# A nanobody against a plasmid stabilization protein, one swap at a time

The target is a plasmid stabilization protein from an unclassified member of the Elusimicrobiota.

Target sequence: MPSRGLFFSPRSRRDLKALSRRDQEAILSDIESLASGAGLPAPPKVRKLKNVPNLHRLRTGDYRTIFRLTPGGIFILRVVPRKEFERALSRLWT

Starting nanobody sequence: QVQLVESGGGLVQVGGSLRLSCVVSGSVSNLPLMGWYRQAPGKRREMVADIWDGGLPDYAGSVKGRFTISRDNAKKTSYLQMNNVKPEDTGVYYCRLLSTRTYWGQGTQVTVSS

A model of the two together, with the target as the first chain:
């Protein structure tokens, strides 16, 4: 239970800071629920991304959080509006 | 068991300064985001400032330029330096840690008197 960590990439921190305080808190609340839960929420809240091991997308309203699930914890990679999701995802590979 | 302990609250005169501290103790995996919130009587608890473990502080507009948040990662401690305090800064100040769970301190009273 307390062995897993919650980590934020430098880019995800900047992603969050650019949002209104209200949106930041909503997204952080969902991330906390994700990190403290026994398993991942079912679709459409969380979806595993195809062709990438341990990469998932969390939905909070109009925002998408890209995260990696590992034995060491949850690594938040990006937080983007849903309209930017495919672009953000493609840039993780390049 | 994780515990957040605030200190440094009390009475301060308008225009004065006060420094709040929050020490995190107990078994926690990591401390990505620490912050300070406050609640005045009859009002909702509001964000005052927060700071990531690598820096990048942020502030409520009402305190920007007067308050400074910082942290000492080795000591698992966050600090809120309150300068040029105003009567509207009166309230109970709560330390917050966002980790795999949100943890709150019990709060410390700050009272700004003329």

Nobody has measured binding here: the structures and the effects described below are all computed, the output of a structure prediction model.

## 1. L98->F

The first swap, L98->F, is made on the starting nanobody, which serves as the first parent; after that, the parent is always the best design so far. L98 sits in the binder's CDR3 and packs against the target's F8, on a strand, and L28, on a helix.

With L98->F in place, the target is predicted to be engaged better than by the parent, so F98 is carried forward. The new ring still covers F8 and L28 and also reaches the target's L6 and E32. A likely reason is that a larger aromatic side chain buries more of this greasy patch.

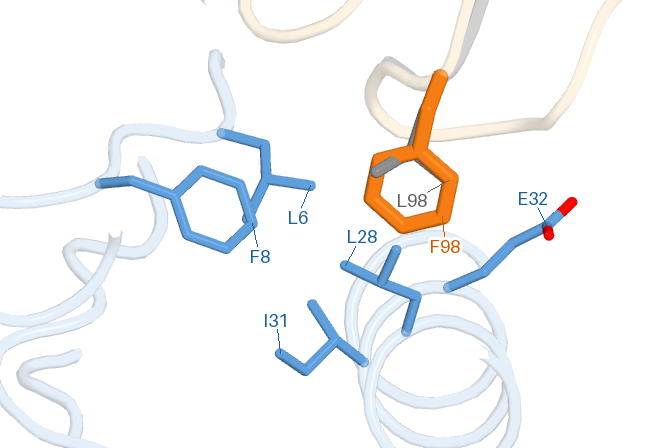
Close-up of L98->F, with the old side chain gray, the new one orange and the target's L6, F8, L28, I31 and E32 blue. Dashes in these pictures mark polar contacts in a single prediction; only those that persist from model to model count as bonds in the text.

## 2. D53->N

D53, in the binder's CDR2, forms a salt bridge with R13 on a target helix. The swap D53->N keeps nearly the same size but trades the negative charge for a neutral amide.

Relative to the parent, the predicted affinity of this design is greatly lowered, and D53 stays. N53 only grazes R13, although the binder's F98 now packs on the target's I31 as well. The loss of charge opposite an arginine probably matters most.

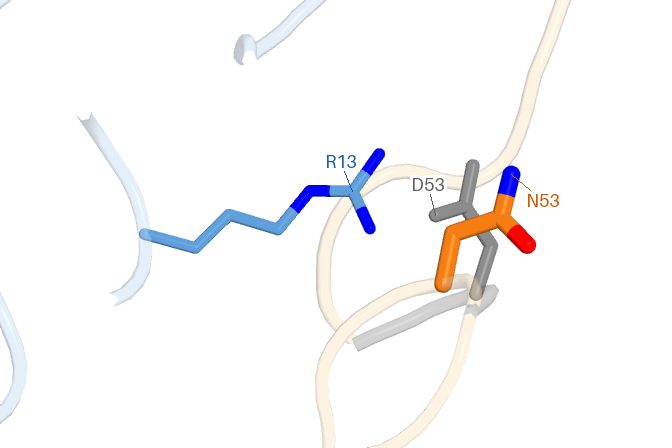
Close-up of D53->N beside the target's R13.

## 3. W52->L

W52 lies in the middle of the binder's CDR2 and packs on three target residues: F8, R13 and L16. The swap W52->L keeps a nonpolar side chain but removes the aromatic rings.

This swap severely compromises the modelled affinity for the target, so the parent keeps W52. The model no longer settles on a trustworthy placement, which leaves no new contacts to interpret. Leucine may simply offer too little surface, and no aromatic face, to fill the space between F8 and R13.

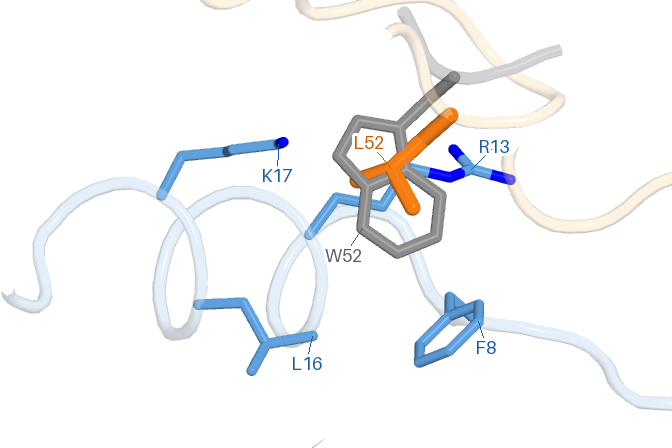
Close-up of W52->L with the target's F8, R13, L16 and K17.

## 4. R101->K

R101, in the binder's CDR3, lies at the edge of the interface, lightly touching the target's E32 and S36. The swap R101->K exchanges one positively charged side chain for another.

If R101->K is introduced, the expected verdict for binding is no real change, and the parent stands. K101 makes the same light contacts with E32 and S36. That fits a peripheral position where the charge is preserved.

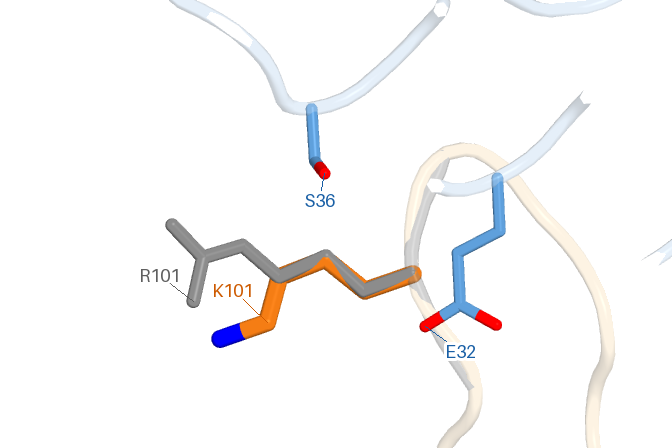
Close-up of R101->K with the target's E32 and S36.

## 5. D50->Y

D50, at the start of the binder's CDR2, forms a salt bridge with the target's R21. The swap D50->Y replaces a small acid with a large, neutral aromatic.

With Y50 in place, the target is predicted to be engaged far worse than by the parent, so D50 remains. The design is not short of contacts: Y50 hydrogen-bonds to the target's Q24 and packs on L28, and binder residues Y59, R96 and T100 gain polar contacts of their own. But the salt bridge to R21 is gone, and the binder's L56 no longer packs on R13 and K17. The new contacts apparently do not make up for the missing negative charge.

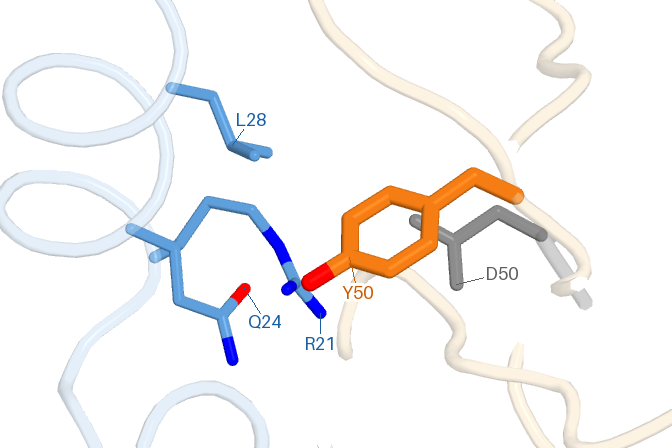
Close-up of D50->Y with the target's R21, Q24 and L28.

## 6. S99->A

S99 is next to F98 in the binder's CDR3 and makes only slight contact with the target's L6. The swap S99->A removes a hydroxyl group and changes little else.

Relative to the parent, the predicted affinity is neither raised nor lowered to any meaningful degree, and S99 stays. A99 touches L6 just as lightly. The hydroxyl had no listed partner on the target, so its loss probably costs little.

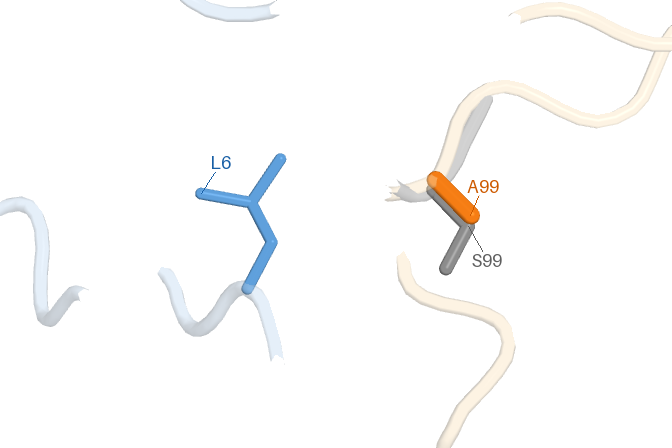
Close-up of S99->A beside the target's L6.

## 7. N30->P

N30, in the binder's CDR1, does two things: its side chain hydrogen-bonds to the backbone of the target's L6, and it packs on F7. Both target residues lie on a strand. The swap is N30->P.

It compromises the predicted affinity for the target, and N30 stays. P30 still packs on F7, but the hydrogen bond to L6 is lost. Proline's side chain has no polar group to replace it, which likely explains the drop.

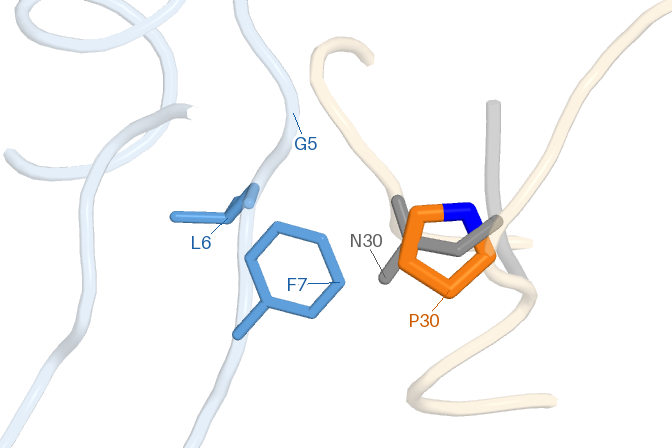
Close-up of N30->P with the target's G5, L6 and F7.

## 8. W52->F

This design returns to W52, which packs on the target's F8, R13 and L16. The swap W52->F keeps an aromatic side chain but a smaller one.

If W52->F is introduced, the predicted verdict for binding is improvement, and F52 joins F98 in the parent. F52 packs on F8, R13 and K17, giving up L16. Around it, the binder's D50 and D58 each gain a salt bridge with K17, and P32 now packs on L6, while P57 loses its backbone hydrogen bond to K17. Perhaps the smaller ring lets the neighboring acids make better use of the lysine.

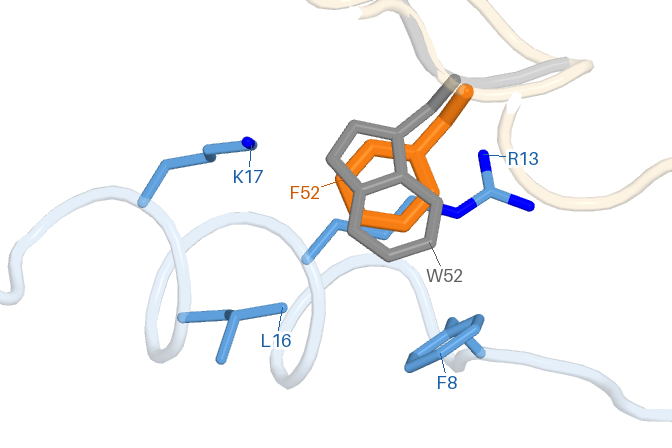
Close-up of W52->F with the target's F8, R13, L16 and K17.

## 9. N30->L

N30 still hydrogen-bonds to the backbone of the target's L6 and packs on F7. The swap N30->L offers a nonpolar side chain of similar size.

With L30 in place, the target is predicted to be engaged far worse than by the parent, and N30 stays. L30 keeps the packing on F7 but not the hydrogen bond. Nearby, the binder's S29 loses its hydrogen bond to the backbone of R4, and P32 no longer packs on L6. As with proline, a side chain that cannot hydrogen-bond seems a poor match for this strand.

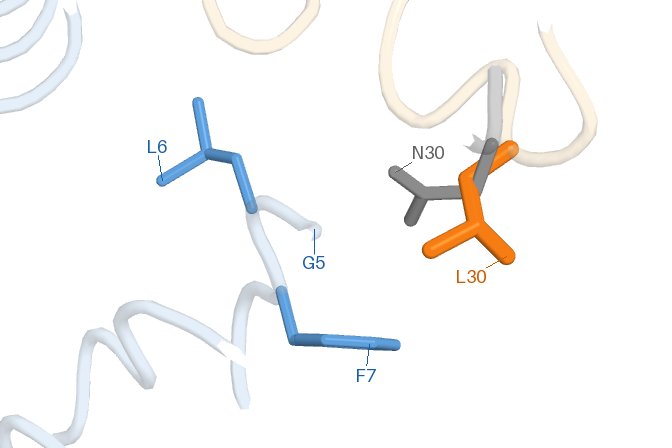
Close-up of N30->L with the target's G5, L6 and F7.

## 10. N30->D

The swap N30->D, at the same CDR1 position, nearly preserves the shape of the asparagine that contacts L6 and F7, but replaces its neutral amide with a negative charge.

Relative to the parent, the computed affinity is greatly lowered, and N30 stays. No reliable placement emerges, so there are no contacts to compare. Being polar and the right size is evidently not enough in the model; the neutral amide itself may be what suits the strand.

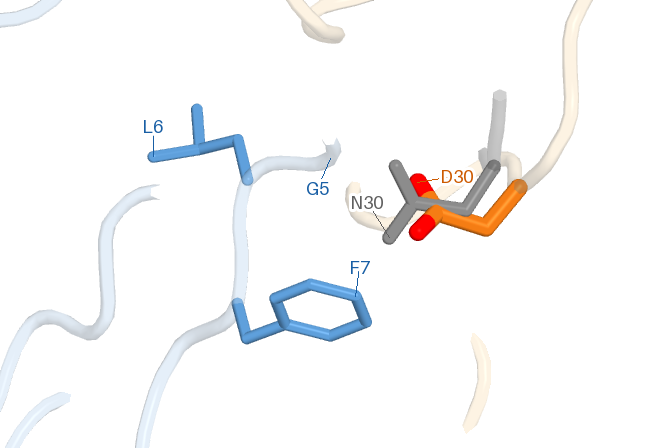
Close-up of N30->D, the variant laid onto the parent's pose, with the target's G5, L6 and F7.

## 11. D58->Y

D58, near the end of the binder's CDR2, packs on the target's K17 and forms salt bridges with both K17 and R21. The swap D58->Y brings in a bulky aromatic without a charge.

It severely compromises the predicted affinity for the target, and D58 stays. Y58 packs on K17 and R21, and the binder gains a hydrogen bond from S29 to the backbone of G5 and packing of T100 on R4. Both salt bridges are gone, though, and contact alone probably cannot replace a negative charge facing two positive ones.

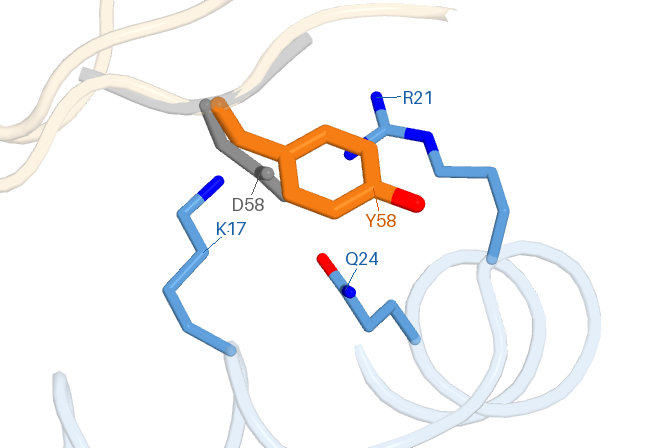
Close-up of D58->Y with the target's K17, R21 and Q24.

## 12. N30->G

The swap N30->G removes the side chain altogether, and with it the group that bonds to the backbone of L6 and packs on F7.

If N30->G is introduced, the predicted verdict for binding is severe impairment, and the parent is unchanged. The model gives no dependable placement. Glycine can supply neither the hydrogen bond nor the packing, which is a plausible reason.

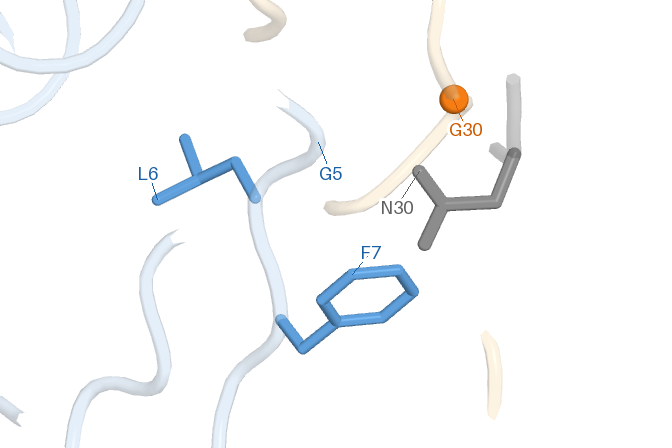
Close-up of N30->G with the target's G5, L6 and F7.

## 13. F98->P

F98, carried forward from the first design, packs on the target's L6, L28, I31 and E32. The swap F98->P puts a smaller, rigid, non-aromatic residue in its place.

With P98 in place, the target is predicted to be engaged far worse than by the parent, so F98 stays. The model is unsure where the binder sits, and no contacts can be read. Proline likely covers too little of the nonpolar patch, and its rigidity may also disturb the loop.

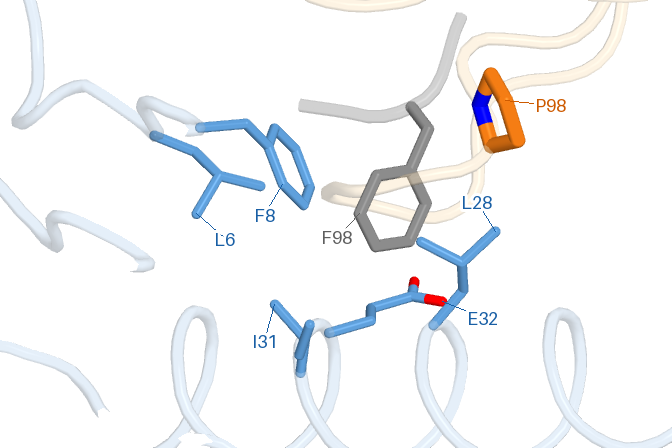
Close-up of F98->P, the variant laid onto the parent's pose, with the target's L6, F8, L28, I31 and E32.

## 14. F52->H

F52 packs on the target's F8, R13 and K17. The swap F52->H keeps an aromatic ring but makes it polar.

Relative to the parent, the modelled affinity is greatly lowered, and F52 stays. Again the placement cannot be trusted. A polar ring is probably a weaker partner for F8, and any positive charge it picked up would be unwelcome beside R13 and K17.

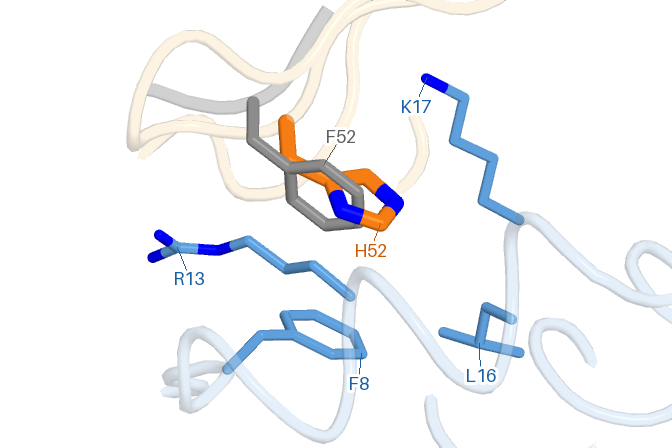
Close-up of F52->H with the target's F8, R13, L16 and K17.

## 15. D58->G

D58 still packs on K17 and bridges to K17 and R21 of the target. The swap D58->G leaves no side chain at all.

It severely compromises the predicted affinity for the target, and D58 stays. No confident arrangement is available to inspect. Like tyrosine before it, glycine lacks the negative charge, which is the simplest explanation for both results.

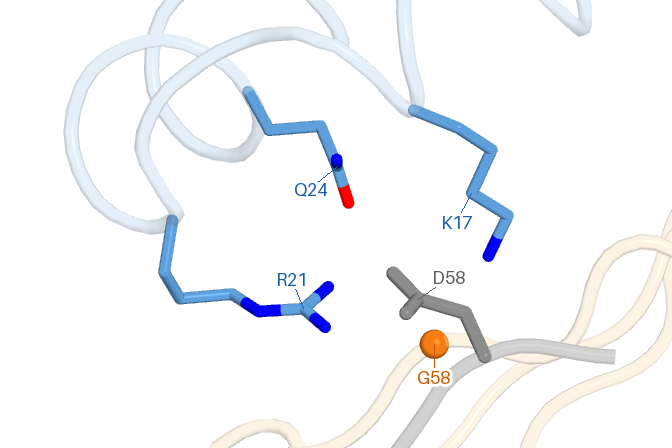
Close-up of D58->G with the target's K17, R21 and Q24.

## 16. Y59->F

Y59, also in the binder's CDR2, makes a hydrogen bond to the target's R21 through its backbone, not its side chain. The swap Y59->F removes only the ring's hydroxyl.

If Y59->F is introduced, the expected verdict for binding is essentially no change, and Y59 stays. F59 merely skims R21, without the backbone hydrogen bond. Neither that bond nor the hydroxyl seems to carry much weight in the prediction.

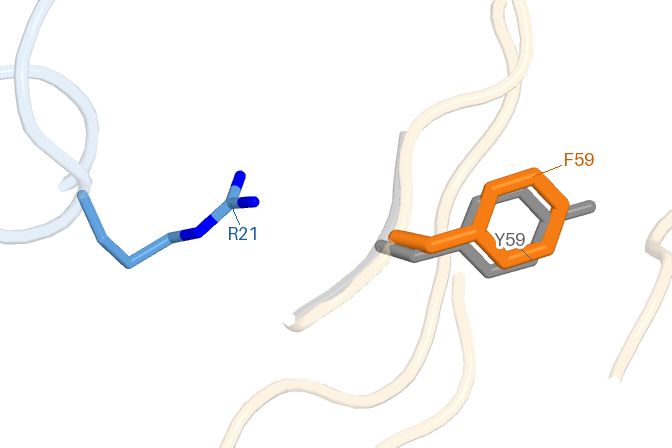
Close-up of Y59->F beside the target's R21.

## 17. G54->D

G54, in the binder's CDR2, lies close to the target's R13 but hardly contacts it. The swap G54->D adds a negatively charged side chain next to D53, which already bridges to that arginine.

With D54 in place, the target is predicted to be engaged better than by the parent, and D54 is carried forward with F98 and F52. D54 packs on R13 and forms a salt bridge with it, while the binder's L56 loses its packing there. A second acid near the arginine plausibly strengthens the charge pairing.

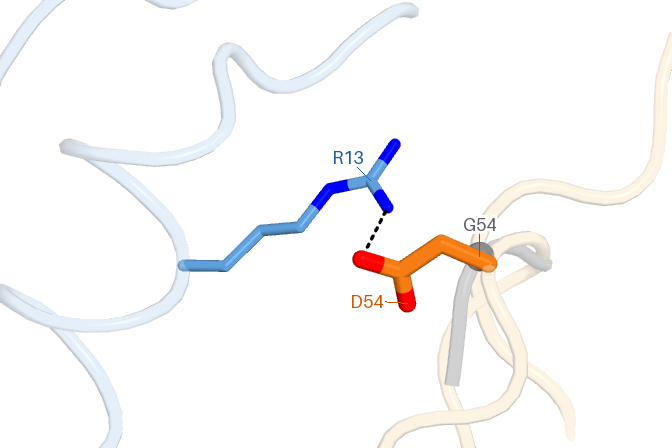
Close-up of G54->D beside the target's R13.

## 18. P32->V

P32, in the binder's CDR1, packs on the target's L6 and F8. The swap P32->V keeps a nonpolar side chain of modest size.

Relative to the parent, the predicted affinity is greatly lowered, and P32 stays. Yet V32 packs on the same two residues, so the contacts do not explain the result.

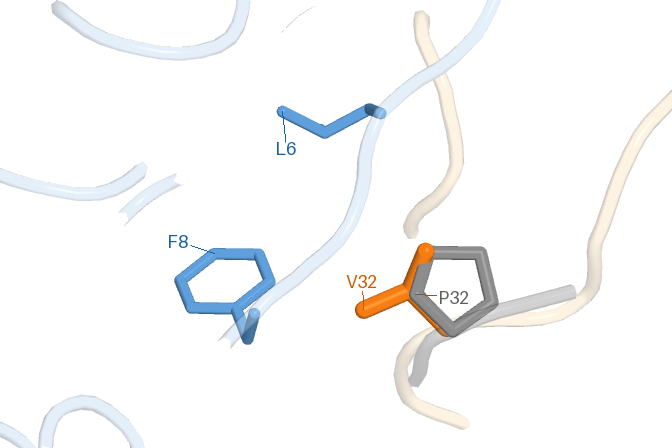
Close-up of P32->V with the target's L6 and F8.

## 19. F98->L

F98 now packs on five target residues: L6, F8, L28, I31 and E32. The swap F98->L restores the starting residue, this time alongside F52 and D54.

It compromises the predicted affinity for the target, and F98 stays. L98 keeps L6, L28 and E32 but loses F8 and I31. The binder's T100 gains a backbone hydrogen bond with S36, and T102 packs on E32, without rescuing the design. This mirrors the first swap: the smaller, non-aromatic side chain probably covers less of the patch.

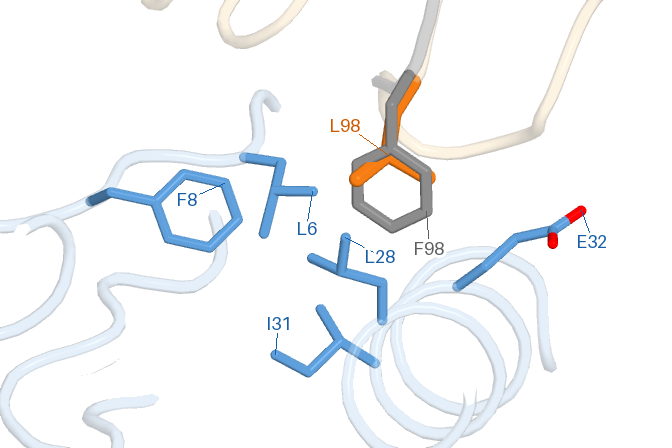
Close-up of F98->L with the target's L6, F8, L28, I31 and E32.

## The best design and what this target wants

The overall best design is the parent of that last swap. It carries L98->F, W52->F and G54->D, and is predicted to bind far better than the starting nanobody.

Final nanobody sequence: QVQLVESGGGLVQVGGSLRLSCVVSGSVSNLPLMGWYRQAPGKRREMVADIFDDGLPDYAGSVKGRFTISRDNAKKTSYLQMNNVKPEDTGVYYCRLFSTRTYWGQGTQVTVSS

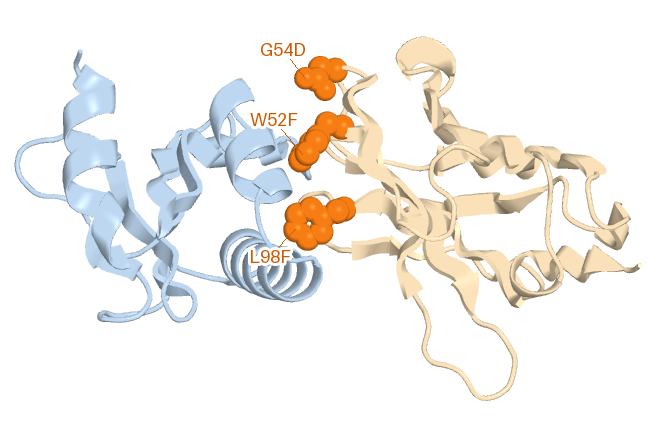
The whole final complex, with the target pale blue, the binder pale orange and the side chains that differ from the start shown as orange spheres.

The predictions favor a binder that meets this target with two kinds of chemistry. The first is negative charge in CDR2, facing the target's R13, K17 and R21. Acids at binder positions 50, 53 and 58 are worth keeping, since every neutral replacement tried there fares far worse, and an acid at 54 adds a further gain.

The second is aromatic, nonpolar surface. Position 98 favors phenylalanine over leucine, and proline does badly. Position 52 favors phenylalanine over tryptophan, while leucine and histidine both fare far worse, so the ring should be nonpolar as well as aromatic.

In CDR1, position 30 wants asparagine, which hydrogen-bonds to the backbone of the target's L6; proline, leucine, aspartate and glycine all lose ground. Proline at 32 is also best left alone, though the reason is unclear. Positions 59, 99 and 101 tolerate the conservative swaps tried, so they offer freedom but no predicted gain so far.

The things to avoid are removing acids near the target's basic residues, shrinking the side chain at 98, and judging a design by its number of new contacts: D50->Y and D58->Y both gain some and are still predicted to bind far worse.